Client: One arginine stands out on this target, a DUF2750 domain-containing protein from Oceanospirillaceae, because so many glutamates share its site. Here are both chains, before anything is numbered.

Target sequence: MRFTPYDEEYAAVPELRGAELLDYFLLRAFETEEVWSLREGKDWMIRDASEHRVMSLWPYKRYASDAALDIWQSGRPDAVALEYFLEDIIPELIADNILFDVMPRNGETGFLISPQKLASIFEGMMDAGEYRLDG

Starting binder, a 72-residue minibinder: SKKERILALLEYAKSKANEKDKKIIEKGIKELEKIEDAEEFIEMLFDFVKNSGLSPTMRIYLLIEIGKILHQ

This is the structural model for those sequences.
Amino acid sequence: MRFTPYDEEYAAVPELRGAELLDYFLLRAFETEEVWSLREGKDWMIRDASEHRVMSLWPYKRYASDAALDIWQSGRPDAVALEYFLEDIIPELIADNILFDVMPRNGETGFLISPQKLASIFEGMMDAGEYRLDG
Amino acid sequence: SKKERILALLEYAKSKANEKDKKIIEKGIKELEKIEDAEEFIEMLFDFVKNSGLSPTMRIYLLIEIGKILHQ
């Protein structure tokens, strides 16, 4: 469970678009309490995406591994605890004007979101104790 | 029972759904609650979730939560 979603869940992900990708990430990352991305050596992989530099995010190792095997072969999947992500990683990325690319899959961009906005959403979820289906 | 927990999950999902998904879930609950055989219930449940025309977000939410119930 920590490294891979349920099979039916995984099979359904290709149907998600836009904000649905963010919703899925939030739902699962809040539950697992960890965030997956790719490293290059000891640093996080940061990529150019149009006018922005981006760091990819996934709720499970399997998605990060798929991406690494597909198009980011220099990347090594790695995770951090959600609390460390929010407290230590996000503030550094804000300072560097880096965006998150949430749930990129099949070589396609996921949902782009600022670190400030993503942190705000997670803080709201932690205050409420749940992810809300209606927003 | 798992059936009772799954039906309760569907009622909760209905209460949070947009109007299209709400109607689909309501119909699904009525059909699924009639099924007494546990194995048939699970088969028809997955068929409903995958093939009833639910929004992708609702479908994946239900697959996740059903997975939790079935693996507990």

Where is that arginine, and what meets it?

Consultant: It is the target's Arg28, on a helix. Glu8, Glu9, Glu15, Glu20 and Glu31 share the site, while Ala12, Val13, Leu16 and Tyr24 offer less polar surface. The starting binder meets it mainly with helix 4, where Ile64 touches Arg28 and Lys68 forms a salt bridge with Glu31. The structures are computed, and every effect I describe comes from an interface score given by a structure prediction model, not from a measurement. Whether any of these designs binds is unknown.

Client: The first round puts serine in place of Phe46, glutamate in place of Lys50 and valine in place of Ile60. How does that compare with the template, here the starting design?

Consultant: It is expected to hurt badly, so the template stays. There, Phe46 and Lys50 on helix 3 lie against the target's Glu8, and Ile60 on helix 4 touches Glu9, Ala12, Val13, Leu16 and Tyr24. With the changes, the model finds no dependable placement, so no new contacts can be read. Glutamate at 50 would bring a negative charge towards Glu8, which may contribute, but the three changes can't be separated.

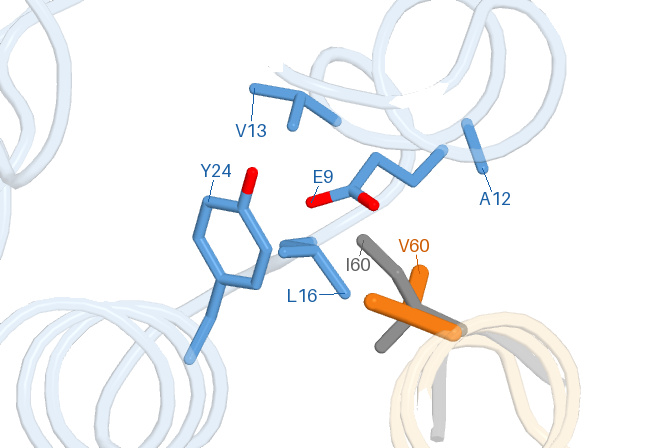
Valine in place of Ile60, with the old side chain in gray, the new one in orange and the target's Glu9, Ala12, Val13, Leu16 and Tyr24 in blue. Each close-up shows one of several predicted models, with close polar atoms joined by dashes; the text counts only contacts that most of the models share.

Client: Next, tyrosine in place of Phe46, glutamine in place of Leu63 and tyrosine in place of Ile64?

Consultant: This too is expected to hurt badly, and nothing is carried forward. In the template, Phe46 and Leu63 both rest on Glu8, while Ile64 touches Glu9, Tyr24, Leu27 and Arg28. The modelled interface is lost. All three replacements are more polar than the originals, which perhaps suits these buried contacts poorly.

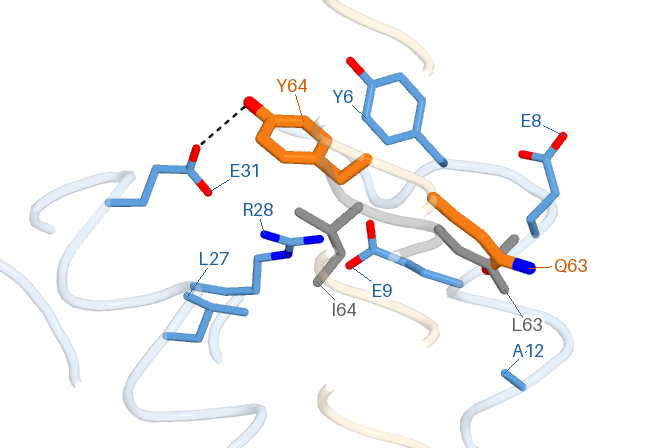
Tyrosine in place of Ile64 and glutamine in place of Leu63, near the target's Tyr6, Glu8, Glu9, Ala12, Leu27, Arg28 and Glu31.

Client: What about leucine in place of Ala13, on helix 1, with methionine in place of Tyr61, on helix 4?

Consultant: That pair is expected to help, by a plain margin, and both changes join the template. Position 13 has no steady contact with the target before or after. Residue 61 touches the target's Leu133 either way, as tyrosine or as methionine. Elsewhere, Leu63 now reaches Glu9 as well as Glu8, and the backbone of Lys68 gains a hydrogen bond to Tyr6. Those extra contacts may account for the gain, but which change brings them is unclear.

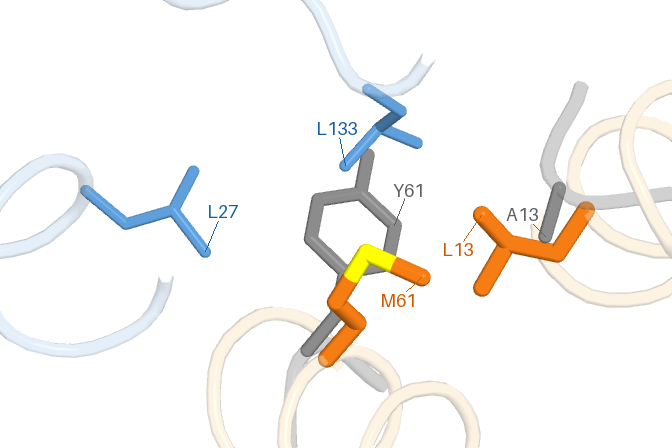
Methionine in place of Tyr61 and leucine in place of Ala13, with the target's Leu27 and Leu133.

Client: Now methionine in place of Arg59 and phenylalanine in place of Ile64?

Consultant: A large loss is predicted: the pair is expected to hurt, and the template is unchanged. Arg59 forms a salt bridge with the target's Glu15, and Ile64 touches Glu9, Tyr24 and Arg28. No reliable interface survives in the model. Methionine has no charge to offer Glu15, a likely cost, though the phenylalanine may matter as much.

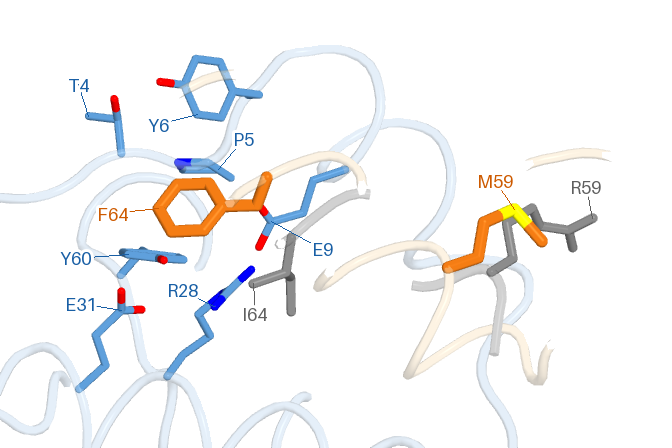
Phenylalanine in place of Ile64 and methionine in place of Arg59, near the target's Thr4, Pro5, Tyr6, Glu9, Arg28, Glu31 and Tyr60.

Client: Suppose tyrosine replaces Ile64 again, this time with threonine in place of Gly67?

Consultant: Expected to hurt badly, so neither is kept. Ile64 has the same three neighbors as before, and Gly67 only grazes the target's Tyr6. The model no longer places the binder with confidence. Both new side chains are larger than the ones they replace, so crowding is a reasonable guess.

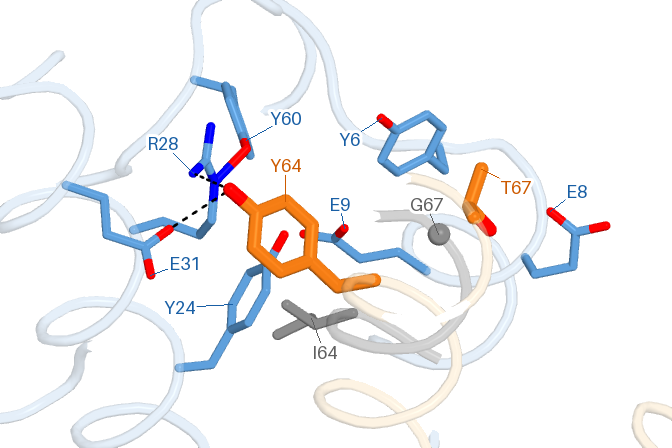
Tyrosine in place of Ile64 and threonine in place of Gly67, near the target's Tyr6, Glu8, Glu9, Tyr24, Arg28, Glu31 and Tyr60.

Client: And a round that stays with nonpolar side chains: leucine in place of Ile60, isoleucine in place of Leu63 and alanine in place of Ile64?

Consultant: Even so, it is expected to hurt, and by a lot. The template keeps Ile60 against Ala12, Val13, Leu16 and Tyr24, Leu63 against Glu8 and Glu9, and Ile64 against Glu9, Tyr24 and Arg28. None of this can be traced in the new model. Alanine at 64 is much smaller and probably leaves contact unfilled, but the other two changes share the blame.

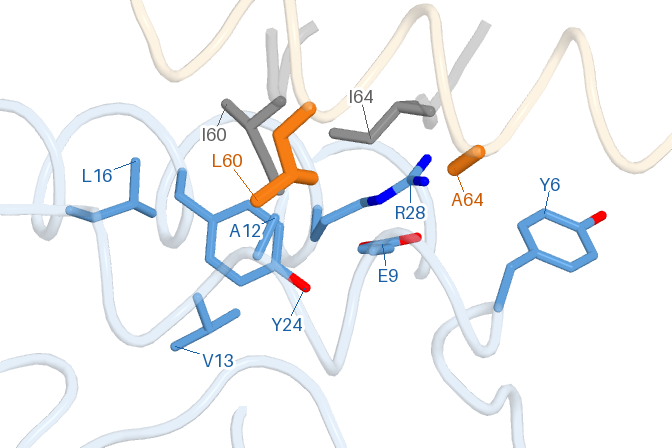
Leucine in place of Ile60 and alanine in place of Ile64, near the target's Tyr6, Glu9, Ala12, Val13, Leu16, Tyr24 and Arg28.

Client: Then arginine in place of Lys16, valine in place of Ile60 and alanine in place of Leu63?

Consultant: The trio is expected to help plainly, and all three changes enter the template. Val60 keeps every contact Ile60 had, with Ala12, Val13, Leu16 and Tyr24. Ala63 still touches Glu8 and Glu9, and position 16 has no steady contact either way. Pro56 now also meets Glu15. The smaller side chains at 60 and 63 may simply fit more easily. Valine at 60 was also in the first round, so its failure there probably owed more to its partners.

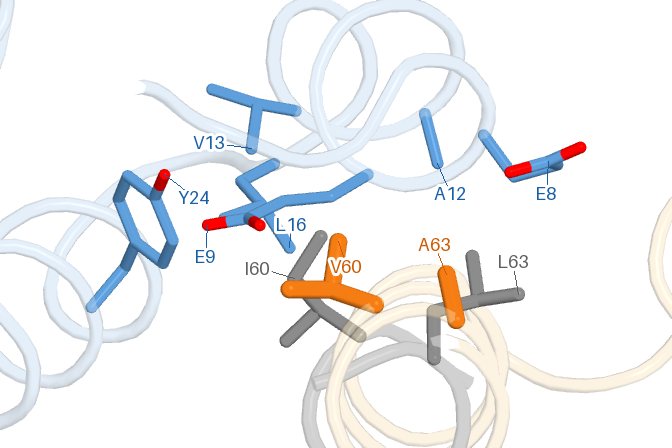
Valine in place of Ile60 and alanine in place of Leu63, with the target's Glu8, Glu9, Ala12, Val13, Leu16 and Tyr24.

Client: What follows from tyrosine in place of Phe46, aspartate in place of Pro56 and asparagine in place of Gly67?

Consultant: Badly hurt is the expectation, and the template holds. Phe46 rests on Glu8, Pro56 on Glu15, and Gly67 lies at the edge of Tyr6. The variant gives no trustworthy interface. Aspartate at 56 would set a negative charge near Glu15, a plausible source of repulsion, but not a proven sole cause.

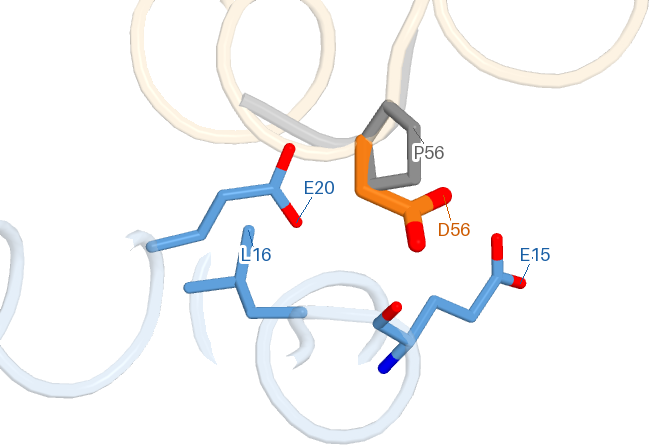
Aspartate in place of Pro56, laid onto the earlier design's pose, with the target's Glu15, Leu16 and Glu20.

Client: Does tyrosine in place of Phe46 fare differently beside methionine in place of Ala63?

Consultant: No, the pair is expected to hurt badly and is dropped. Phe46 touches Glu8, and Ala63 touches Glu8 and Glu9. Those contacts can't be followed into the variant. Methionine is far bulkier than alanine, so it may crowd the two glutamates, while tyrosine's part stays open.

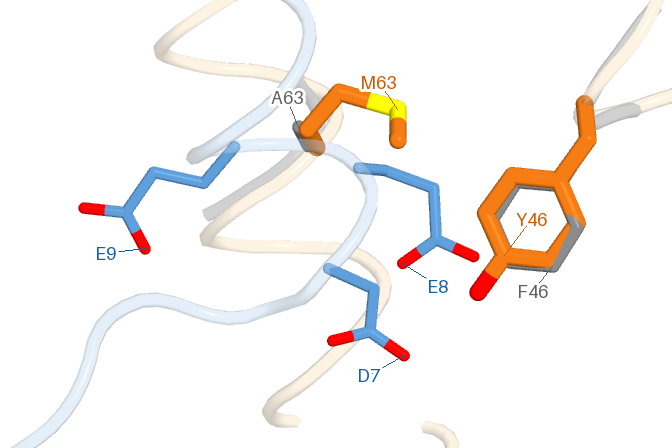
Methionine in place of Ala63 and tyrosine in place of Phe46, laid onto the earlier design's pose, with the target's Asp7, Glu8 and Glu9.

Client: Now glutamate in place of Phe46, valine in place of Ile64 and aspartate in place of Gly67?

Consultant: This is expected to hurt, again severely, so the template stands. Phe46 lies on Glu8, Ile64 on Glu9, Tyr24 and Arg28, and Gly67 beside Tyr6. The model loses the interface. Glutamate at 46 would face Glu8 with like charge, a probable penalty, though valine and aspartate can't be cleared.

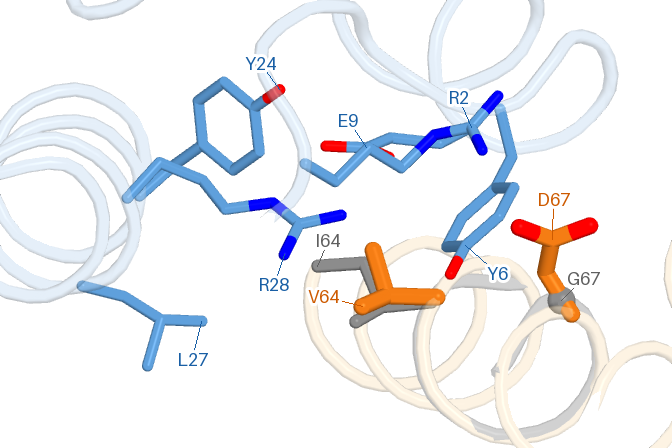
Valine in place of Ile64 and aspartate in place of Gly67, laid onto the earlier design's pose, near the target's Arg2, Tyr6, Glu9, Tyr24, Leu27 and Arg28.

Client: How about methionine in place of Phe46, tyrosine in place of Ile64 and glycine in place of Lys68?

Consultant: Expected to hurt badly, and none is kept. Besides the contacts of Phe46 and Ile64, this round touches Lys68, which lies on Tyr6 and forms a salt bridge with Glu31, despite sitting close to the like-charged Arg28. Glycine has no side chain to make that bridge, which likely costs something. No new contacts can be read.

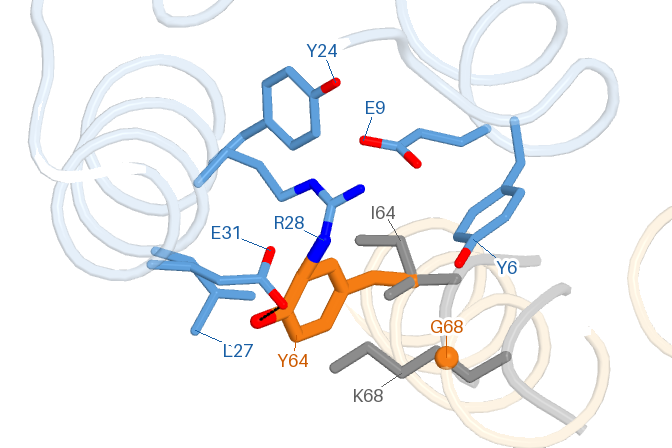
Tyrosine in place of Ile64 and glycine in place of Lys68, near the target's Tyr6, Glu9, Tyr24, Leu27, Arg28 and Glu31.

Client: And leucine in place of Pro56 with tryptophan in place of Ile64?

Consultant: The prediction is a large loss; the pair is expected to hurt and the template remains. Pro56 meets Glu15, and Ile64 meets Glu9, Tyr24 and Arg28. The variant has no settled pose. Tryptophan is much larger than isoleucine and may not fit there, but leucine's share is unknown.

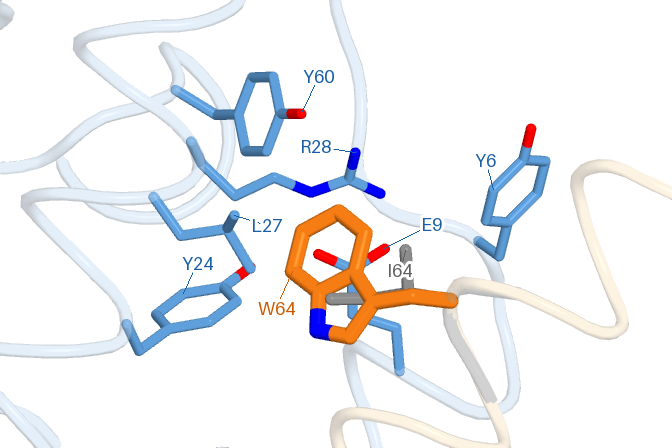
Tryptophan in place of Ile64, laid onto the earlier design's pose, near the target's Tyr6, Glu9, Tyr24, Leu27, Arg28 and Tyr60.

Client: Going smaller, with alanine in place of Val60 and glycine in place of Ile64, plus tyrosine in place of Phe46?

Consultant: That is expected to hurt badly as well, so nothing changes. Val60 touches Ala12, Val13, Leu16 and Tyr24, and Ile64 covers Glu9, Tyr24 and Arg28. Both lose nonpolar bulk, which would plausibly weaken the center of the interface. The model can't place the variant, and tyrosine at 46 muddies the reading.

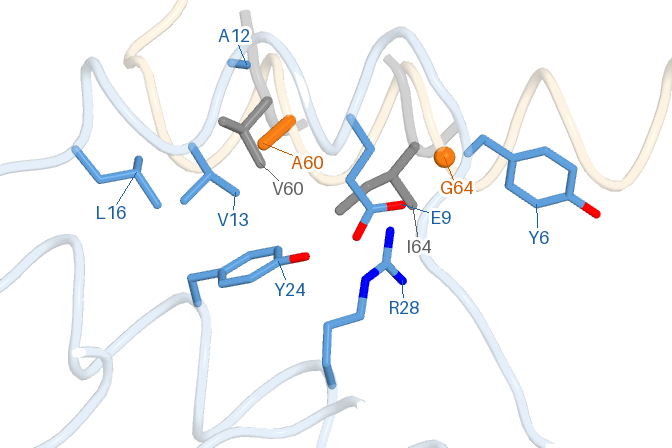
Alanine in place of Val60 and glycine in place of Ile64, near the target's Tyr6, Glu9, Ala12, Val13, Leu16, Tyr24 and Arg28.

Client: Tryptophan in place of Phe46 and threonine in place of Ile64?

Consultant: Both are left out, since together they are expected to hurt badly. Tryptophan stays aromatic against Glu8 but is larger, and threonine is more polar than the isoleucine beside Tyr24. Either could upset the fit. With no dependable interface in the model, the contacts can't say which.

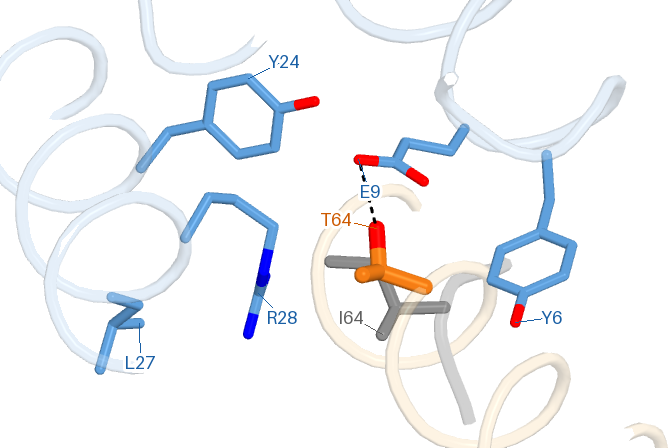
Threonine in place of Ile64, near the target's Tyr6, Glu9, Tyr24, Leu27 and Arg28.

Client: Next, isoleucine in place of Met61 and glutamine in place of Ala63?

Consultant: Expected to hurt, with a large drop, so the template keeps both residues. Met61 makes only marginal contact with Leu27, while Ala63 sits against Glu8 and Glu9. Glutamine is bulkier than alanine and may crowd that spot. The interface can't be resolved, and isoleucine's effect is not separable.

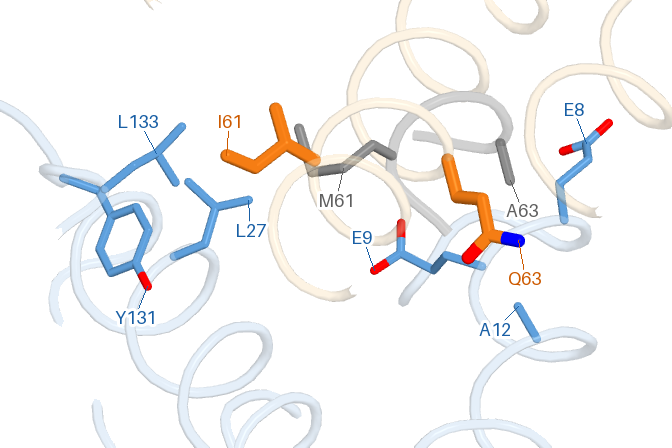
Glutamine in place of Ala63 and isoleucine in place of Met61, near the target's Glu8, Glu9, Ala12, Leu27, Tyr131 and Leu133.

Client: What of serine in place of Thr57 and glutamine in place of Met61?

Consultant: The pair is expected to help, plainly, and both changes go into the template. Thr57 has a hydrogen bond to the target's Glu20; Ser57 still touches Glu20, but that bond is no longer seen. Met61's faint contact with Leu27 disappears with Gln61. The listed contacts therefore don't explain the gain.

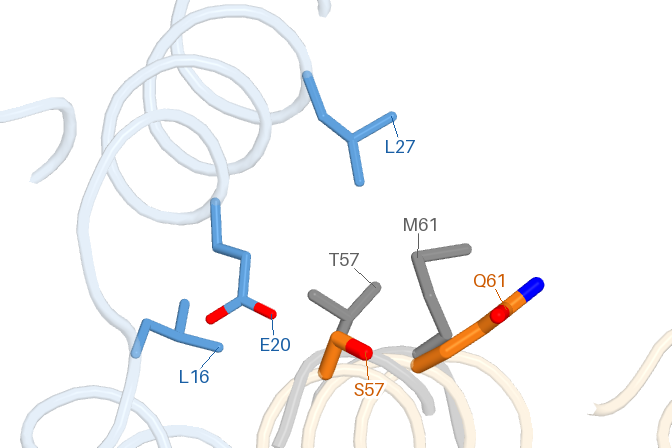
Serine in place of Thr57 and glutamine in place of Met61, with the target's Leu16, Glu20 and Leu27.

Client: Which design is best overall, and how does it compare with the start?

Consultant: The template as it now stands, expected to be far better than the start. It carries Leu13, Arg16, Ser57, Val60, Gln61 and Ala63.

Final design: SKKERILALLEYLKSRANEKDKKIIEKGIKELEKIEDAEEFIEMLFDFVKNSGLSPSMRVQLAIEIGKILHQ

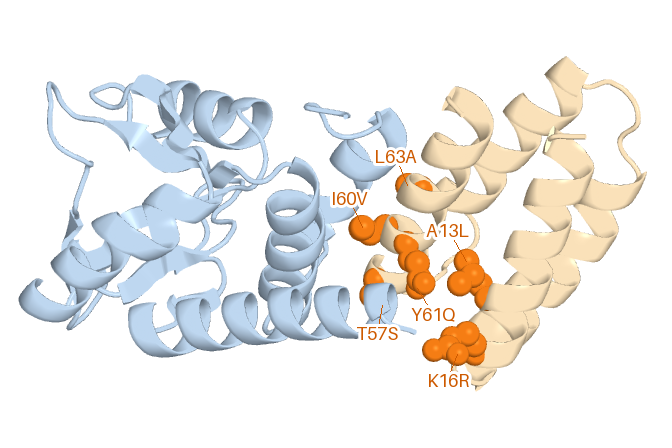
The whole final complex, with the target in pale blue, the binder in pale orange and the side chains that differ from the start as orange spheres.

Client: So what does this target want from a binder?

Consultant: The predictions favor a helix 4 with a compact nonpolar face. Isoleucine at 64, against Glu9, Tyr24 and Arg28, is the choice to keep: larger, smaller and more polar replacements all came in losing rounds, though always with partners. At 60, valine holds the contacts with Ala12, Val13, Leu16 and Tyr24. At 63, alanine suits the spot beside Glu8 and Glu9, while glutamine, methionine and isoleucine appeared only in losing rounds.

On helix 3, phenylalanine at 46 against Glu8 is favored, as no round that replaced it helped. Proline at 56 and glycine at 67 also look worth keeping, on thinner evidence.

For charge, keep Lys68, which pairs with Glu31 even with Arg28 nearby. Arg59 is also safer kept, although in the final model it touches Ala12 and its salt bridge with Glu15 is no longer seen. Avoid acids facing the target's glutamates: each round that placed one at 46, 50 or 56 was expected to hurt, never in isolation. Position 57 accepts a small hydroxyl side chain beside Glu20, and 61 is more forgiving, with methionine and glutamine both in helpful rounds.